Mutating a nanobody against a hemerythrin-like protein

The target is a hemerythrin-like domain-containing protein from Bacillota.

Target sequence: MDWENISSIDLVDYIEKEHNKYLEGIMPELSRLTTLILKVHESEHRELSMVHRLYHIIQVDLIQQIFKEQIGIFPLIKMYTKKPSKELLDEMLETIENILPLIDETKELLNELNNITDGYTAPEDGCVTYDNTYEKLAEFESNILKKISLEEDVLFPRLKEELDRY

Starting nanobody, numbered sequentially along the chain: QVQLQESGGGLVQAGGSLRLSCAASGNTDSINSMGWYRQAPGKERELVAGIFYGIVSLYADSVKGRFTISRDNAKNTVYLQMNSLKPEDTAVYYCAVSSLILSLLPGNIDYWGQGTQVTVSS

This is the structural model for those sequences.
């Protein structure tokens, strides 16, 4: 995909459809799965308490990020495209400043989760559910990092460059 | 099918407090997020506060620090404690529920309450 030539409206629709809709579906399943493997395997794999904790902190961070995007960025992009104004731009840029610390924390927590799971490598004595959980955590990390890349490398810089217009 | 019963609105002086409640009944197993919207005269509805996935409480900037959303897990009831009320808080307040964990945007609301009037006099 040529992200440099996609419109901001189409990029937002892509993020909502390919990333946020995915997260809506997978997050309850991962909450259940990380809880289940902890319950069943904790005595042999003590790291699972931290896997469970890290996942649920990331879950809270993502809910906060997506809330801020949905009230303070995504709908304003559609309004700004129709009728540009400094007021709309300033509101979006302020929201971006509030999201960036959450994004940084999410990246740190994902890195810690990756490390404690040894790159999402399930132990040989784990069951099919353990394997499945780690496979889904790997996919979850990949999806989130791609979402963040689209925002930090394409969407947010594009909005910041709009300041030159005023 | 879900039914929402709101209560707690009224008239209050600036600086006062009110507590809104919204009880959900019926097929409530599908409710994952609950919240409060408000609509002032001549304005669009805006999200005031929400509890997402039953655990994450989030607020509009205009009410942060003054309003507290909470949930009674046993009763599927959400509350909005409104302290330090200002005349600009005057609006009809609507309970809203969604099956989604990440959104309380208007297009994603499955059920709306009838609304309760809150009026803050100066």
């Amino acid at each position: 995909m040529d992200w440099e030539n996609i419109s901001s409206i189409d990029l937002v629709d892509y993020i909502e459809k390919e990333h946020n809709k995915y997260l809506e579906g997978i997050m309850p399943e991962l909450s259940r799965l990380t809880t289940l493997i902890l319950k069943v395997h904790e005595s042999e794999h003590r790291e699972l308490s931290m896997v469970h904790r890290l996942y649920h902190i990331i879950q809270v961070d993502l809910i906060q990020q997506i809330f801020k995007e949905q009230i303070g960025i995504f709908p304003l992009i559609k309004m700004y495209t129709k009728k540009p104004s400094k007021e709309l731009l300033d509101e979006m840029l302020e929201t971006i400043e509030n999201i960036l610390p959450l994004i940084d924390e999410t990246k740190e927590l994902l890195n810690e989760l990756n490390n404690i799971t040894d790159g999402y490598t399930a132990p040989e004595d784990g069951c099919v559910t353990y394997d499945n959980t780690y496979e889904k955590l790997a996919e979850f990390e990949s999806n989130i990092l791609k979402k963040i890349s689209l925002e930090e490398d394409v969407l947010f810089p594009r909005l910041k460059e709009e300041l030159d217009r005023y | 099918q879900v039914q929402l019963q709101e209560s707690g609105g009224g008239l209050v002086q600036a600086g006062g407090s009110l507590r809104l409640s919204c009880a959900a009944s019926g097929n409530t197993d599908s409710i994952n997020s609950m919240g409060w919207y408000r609509q002032a005269p001549g304005k669009e509805r805006e999200l005031v506060a929400g509890i997402f996935y039953g655990i994450v409480s989030l607020y509009a900037d205009s009410v942060k620090g003054r309003f507290t959303i909470s949930r009674d897990n046993a009763k599927n009831t959400v509350y909005l404690q409104m302290n330090s009320l200002k005349p600009e808080d005057t609006a009809v307040y609507y309970c809203a529920v969604s099956s989604l964990i990440l959104s309380l945007l208007p297009g994603n609301i499955d059920y709306w309450g009838q609304g309760t009037q809150v009026t803050v006099s100066s």

All structures and binding effects described here are computed predictions, and none has been measured.

1. With L58H, L100P and L105Q, the nanobody is predicted to bind far worse. In the parent, CDR2's Leu58 lies against the target's Ile63, Gln64 and Phe67, while CDR3's Leu100 and Leu105 meet the target's Glu24 and Gln70. The variant cannot be placed reliably. Two leucines turn polar and a proline constrains CDR3, so there are several possible causes, and the starting design remains the parent.

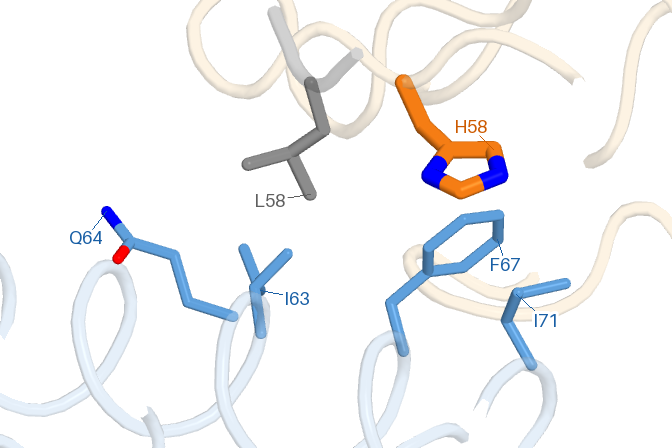
L58H beside the target's Ile63, Gln64, Phe67 and Ile71, with the old side chain in gray, the new one in orange and target residues in blue. In every panel, a dashed line is a polar contact in that particular model; a bond that most other predictions lack is treated as absent in the text.

2. G54L, S57G and L58G, all in CDR2, come out ahead in the prediction. Leu54 has no lasting contact, Gly57 now grazes the target's Ile63, Gln64 and Phe67, and Gly58 keeps only a trace of the leucine's contact with Phe67. Elsewhere, the binder's Leu47, Phe52 and Ile55 gain the target's Ile71, Ile66 and Ile63 respectively, while its Tyr53 and Val56 lose contacts. Removing side chains may let the loop settle differently against this hydrophobic patch, though no single mutation can be credited. All three are carried forward.

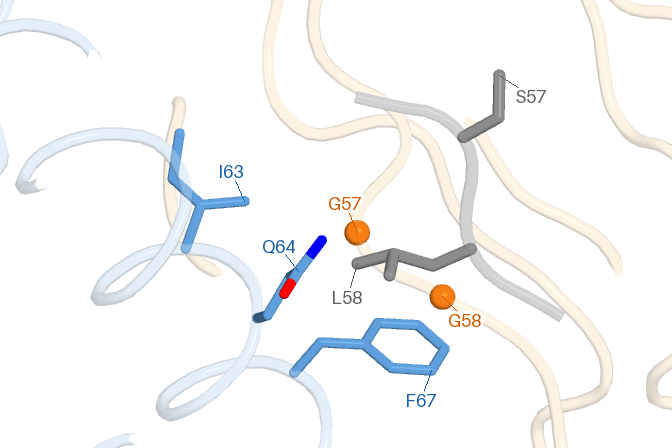
L58G and S57G with the target's Ile63, Gln64 and Phe67.

3. The modelled interaction gets much weaker with F52W, Y59M and I101K. The parent's Phe52 sits on the target's Ile63, Ile66 and Phe67, and its Tyr59 skims Phe67 and Ile71. In CDR3, Ile101 touches the target's Glu24 and Pro28 and makes a backbone hydrogen bond to Glu24. No dependable complex emerges for the variant. The larger ring or the new charge could be responsible, and the set is dropped.

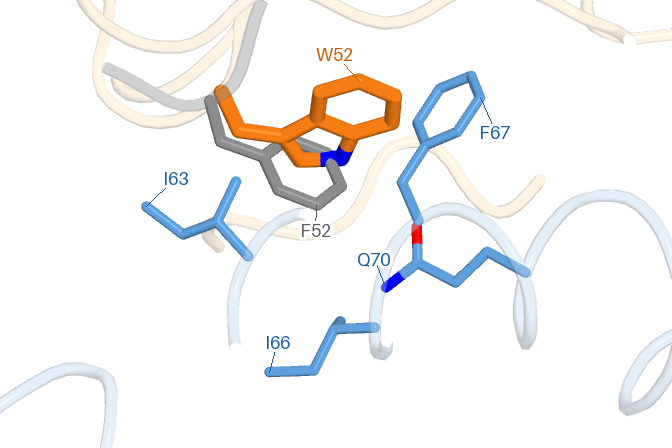
F52W, with the variant laid onto the parent's pose, near the target's Ile63, Ile66, Phe67 and Gln70.

4. L105H alone is inferior by the score. Leu105 rests against the target's Gln70 and Pro75, whereas histidine only brushes Gln70. The nonpolar ring of a proline is a natural partner for leucine, and the flatter, more polar histidine probably covers it less well. Leucine stays.

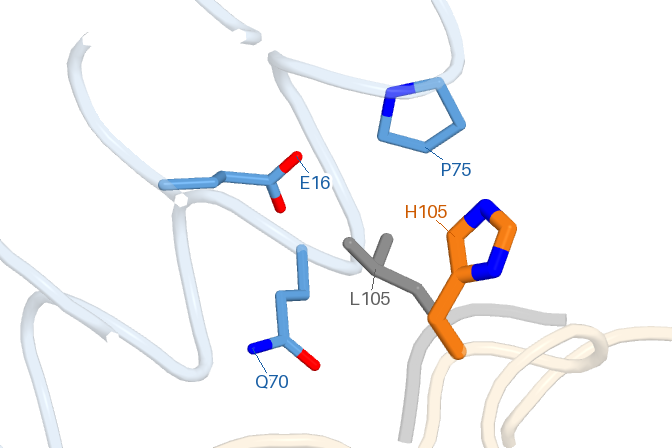
L105H with the target's Glu16, Gln70 and Pro75.

5. F52K is predicted to bind far worse. The parent's phenylalanine covers the target's Ile63, Ile66 and Phe67, and with lysine there the binder has no well-defined position on the target. These nonpolar side chains offer nothing to pair with a positive charge, so burying one here is likely to be costly. Phe52 is kept.

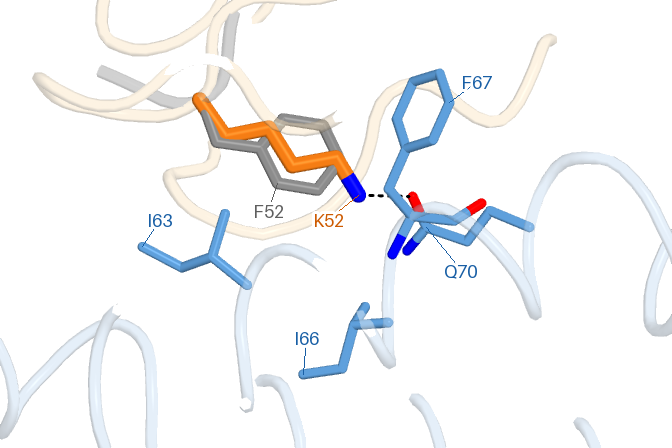
F52K with the target's Ile63, Ile66, Phe67 and Gln70.

6. Y53F, I101F and L105D come out far behind in the prediction, and the binder shifts on the target. Phe53 reaches the target's Pro28, where the tyrosine had no stable contact. Phe101 keeps its contact and backbone hydrogen bond with Glu24 but trades Pro28 for Ile63 and Ile66. Asp105 loses Gln70 and hardly reaches Pro75. Meanwhile the binder's Phe52 loses Ile66 and Phe67, and its Leu100 loses Glu24. Phe101 may be crowding Phe52 off its patch, but the aspartate is also a suspect. None is retained.

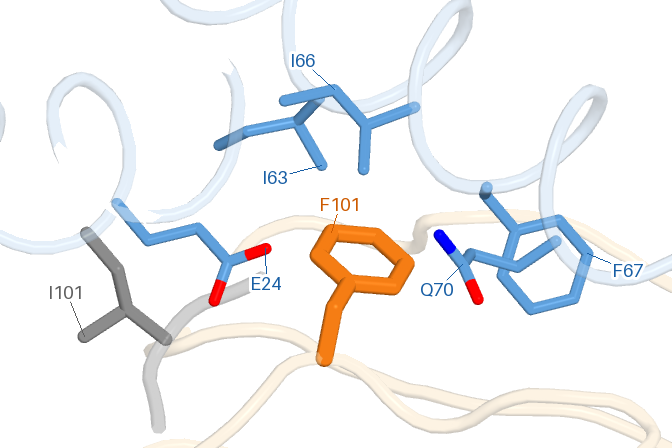
I101F, with the old binder laid onto the new pose, near the target's Glu24, Ile63, Ile66, Phe67 and Gln70.

7. G57Y makes the modelled interaction much weaker. Gly57 lies just within reach of the target's Ile63, Gln64 and Phe67, and the tyrosine variant finds no reliable binding mode. Aromatic rings often suit such neighbours, but here there may be no room for one, or the loop may rely on glycine's backbone freedom. The parent is unchanged.

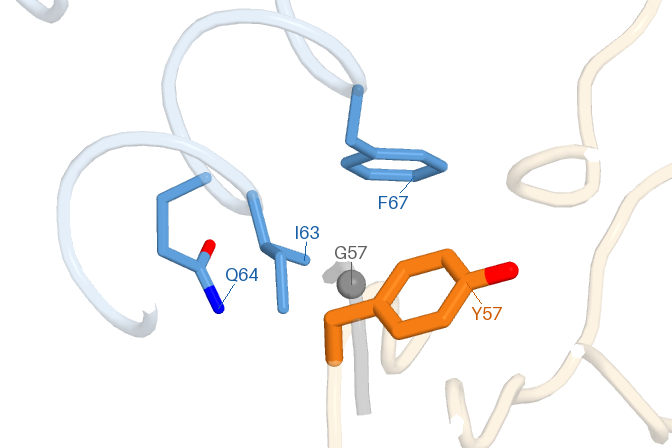
G57Y with the target's Ile63, Gln64 and Phe67.

8. F52I leaves predicted binding about the same. Isoleucine holds on to the target's Ile63 and Phe67 but misses Ile66, as does the binder's Leu102 now. The binder's Tyr53 picks up Gln59 and Ile63, which may compensate. Position 52 apparently does not need an aromatic ring, but with nothing gained the parent keeps phenylalanine.

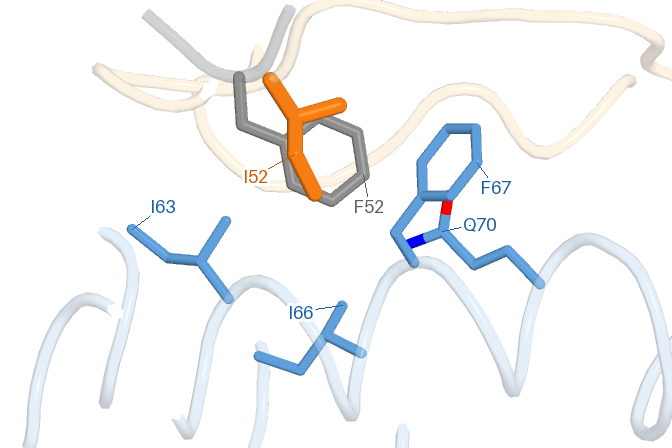
F52I with the target's Ile63, Ile66, Phe67 and Gln70.

9. The combination of F52M, G58N and L105Y is far inferior by the score. It alters Phe52 on the target's Ile63, Ile66 and Phe67, Gly58 at the edge of Phe67, and Leu105 on Gln70 and Pro75. The variant's placement is too uncertain to show new contacts. Since isoleucine is tolerated at 52, this is weak evidence against methionine, and the added bulk at 58 or 105 could be the problem. The set is discarded.

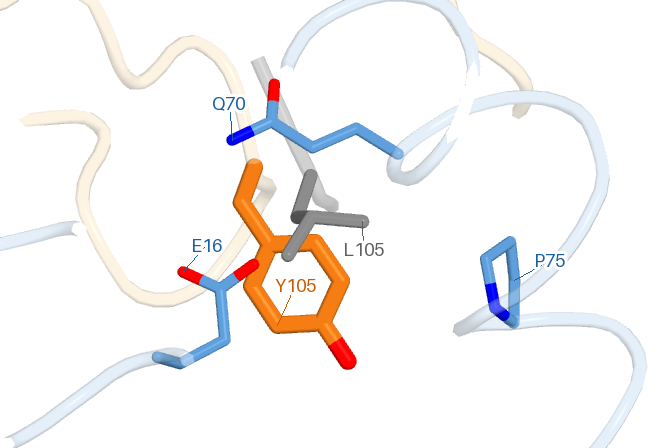
L105Y with the target's Glu16, Gln70 and Pro75.

10. With G57Y, L100V and L105P, the design is predicted to bind far worse. The parent has Gly57 close to the target's Ile63, Gln64 and Phe67, Leu100 on Glu24, and Leu105 on Gln70 and Pro75. The variant yields no trustworthy complex. G57Y does this on its own in trial 7, so little can be learned about the two CDR3 mutations. The parent stands.

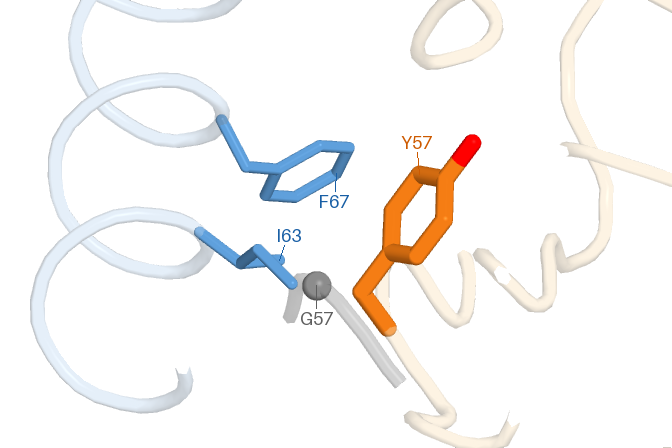
G57Y with the target's Ile63 and Phe67.

11. V56P, G57T and G58S fall far behind in the prediction. The parent's Val56 makes no consistent contact, and its two glycines lightly touch the surface around the target's Phe67. The variant does not settle into a clear pose. Proline and the loss of both glycines restrict the backbone, which may deny CDR2 the shape it needs, although their separate effects are unknown. They are not kept.

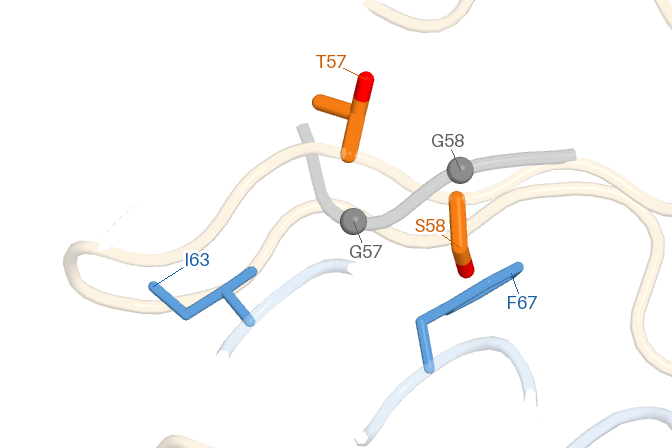
G57T and G58S, with the variant laid onto the parent's pose, near the target's Ile63 and Phe67.

12. The modelled interaction gets weaker with I55V, L100W and I101V. Trp100 adds the target's Lys21 to the existing contact with Glu24. Each valine, however, is a carbon shorter than the isoleucine it replaces: Val55 keeps Ile63 but loses Gln59, and Val101 keeps Glu24 and the backbone hydrogen bond but loses Pro28. The binder's Leu102 also comes off Ile66. The losses may outweigh the tryptophan's extra reach, and the parent stays.

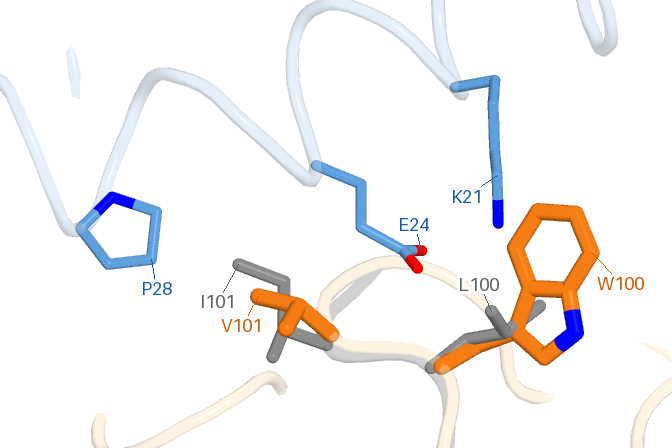
I101V and L100W with the target's Lys21, Glu24 and Pro28.

13. L102H, S103Y and L105Y are far inferior by the score. The parent's Leu102 nestles among the target's Leu23, Glu24, Met27, Ile63 and Ile66, with backbone hydrogen bonds to Glu24 and Gln70. Its Ser103 skims those last two residues, and Leu105 lies on Gln70 and Pro75. No convincing pose is found for the variant. A polar histidine in that largely hydrophobic site is a plausible cause, but two bulky tyrosines arrive with it. All are dropped.

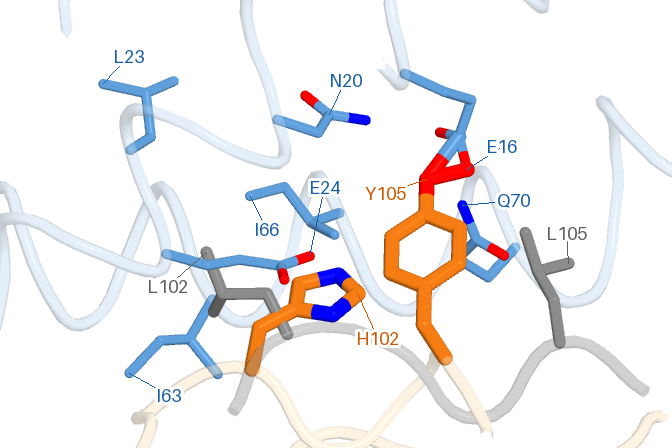
L102H and L105Y with the target's Glu16, Asn20, Leu23, Glu24, Ile63, Ile66 and Gln70.

14. F52Y comes out roughly level in the prediction. Tyrosine preserves the contacts with the target's Ile63, Ile66 and Phe67, and also reaches Gln70 and hydrogen-bonds to it. The new bond may only repay the cost of taking the hydroxyl out of water. Phenylalanine remains in the parent.

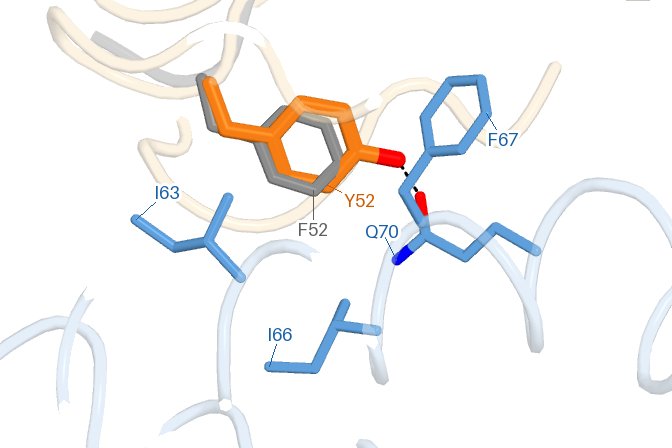
F52Y with the target's Ile63, Ile66, Phe67 and Gln70.

15. With D29F, Y53A and G107W, the nanobody is predicted to bind better. Position 29 in CDR1 and position 53 in CDR2 have no persistent target contact before or after. In CDR3, Gly107 has none either, but Trp107 lies against the target's Phe74, Pro75 and Lys78, while the binder's Leu102 gives up Ile63. An indole suits two nonpolar rings and the hydrocarbon stem of a lysine, making it the likeliest contributor, though it is not tested alone. This variant becomes the parent.

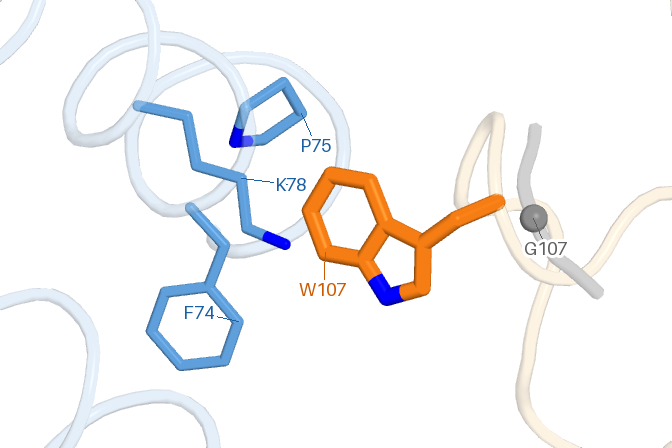
G107W with the target's Phe74, Pro75 and Lys78.

16. I55G is superior by the score. Ile55 rests on the target's Ile63, which glycine only grazes, but the neighbouring Leu54 now reaches the target's Met27 and Pro28. The binder's Glu44 and Leu105 lose contact with Met79 and Glu16 respectively. A smaller, more flexible residue at 55 may let CDR2 bring Leu54 onto a nonpolar surface that suits it. The glycine is carried forward.

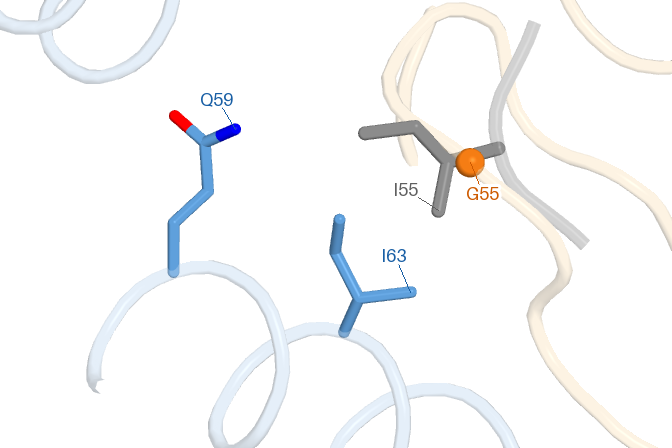
I55G with the target's Gln59 and Ile63.

17. G58L, which restores the original leucine, comes out far behind in the prediction. Leucine makes fuller contact with the target's Phe67 than glycine does, and the binder's Leu105 gains Glu16 and Phe74. These contacts do not explain the drop. Perhaps the remodelled CDR2 needs the space or flexibility that glycine provides. Gly58 stays.

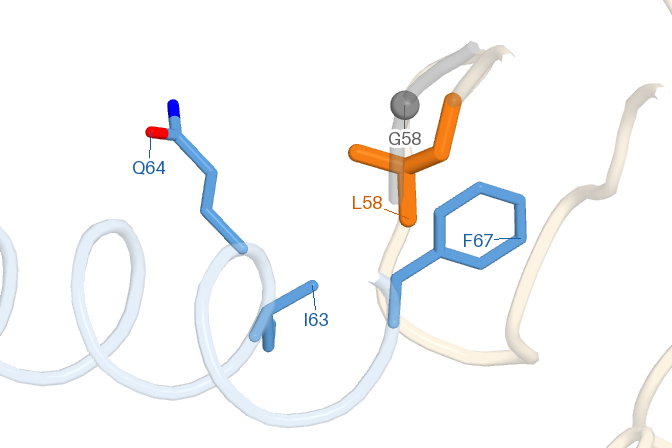
G58L with the target's Ile63, Gln64 and Phe67.

The best design overall is the one from trial 16, carrying D29F, Y53A, G54L, I55G, S57G, L58G and G107W. It is predicted to bind far better than the starting nanobody, and its interface is modelled with confidence.

Final sequence: QVQLQESGGGLVQAGGSLRLSCAASGNTFSINSMGWYRQAPGKERELVAGIFALGVGGYADSVKGRFTISRDNAKNTVYLQMNSLKPEDTAVYYCAVSSLILSLLPWNIDYWGQGTQVTVSS

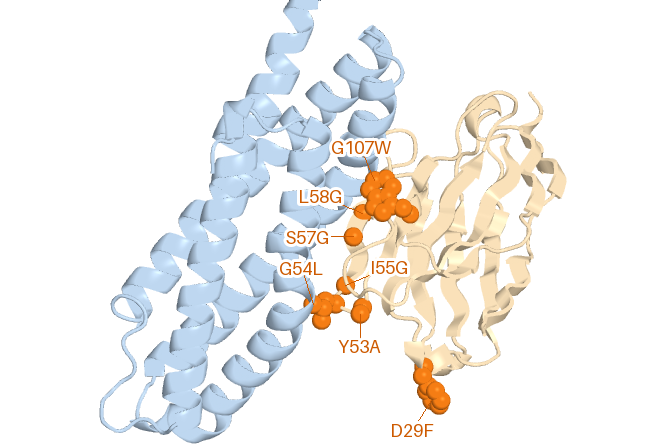
The whole final complex, with the target in pale blue, the binder in pale orange and side chains that differ from the start as orange spheres.

On this helical face, the predictions favor hydrophobic side chains at a few binder positions. Position 52 covers the target's Ile63, Ile66 and Phe67, where phenylalanine, isoleucine and tyrosine do about equally well, and framework Leu47 adds Phe67 and Ile71. The binder's Leu54, Leu100, Ile101 and Leu102 together cover the target's Leu23, Glu24, Met27 and Pro28. Leu105 and Trp107 extend the interface over the target's Gln70, Pro75 and Lys78.

The main polar anchors are backbone hydrogen bonds, from the binder's Leu102 to the target's Glu24 and Gln70 and from its Leu104 to Gln70. Framework Asp61 also bonds to the target's Asn98. That aspartate sits near the target's Glu94, and the binder's Lys64 near the target's Lys68, but no trial tests whether relieving these like charges helps.

The predictions also favor glycine at binder positions 55, 57 and 58, probably to give CDR2 room to fit. They argue against lysine at 52, histidine at 105, and large side chains such as tyrosine at 57 or leucine at 58, even where the added bulk makes more contact.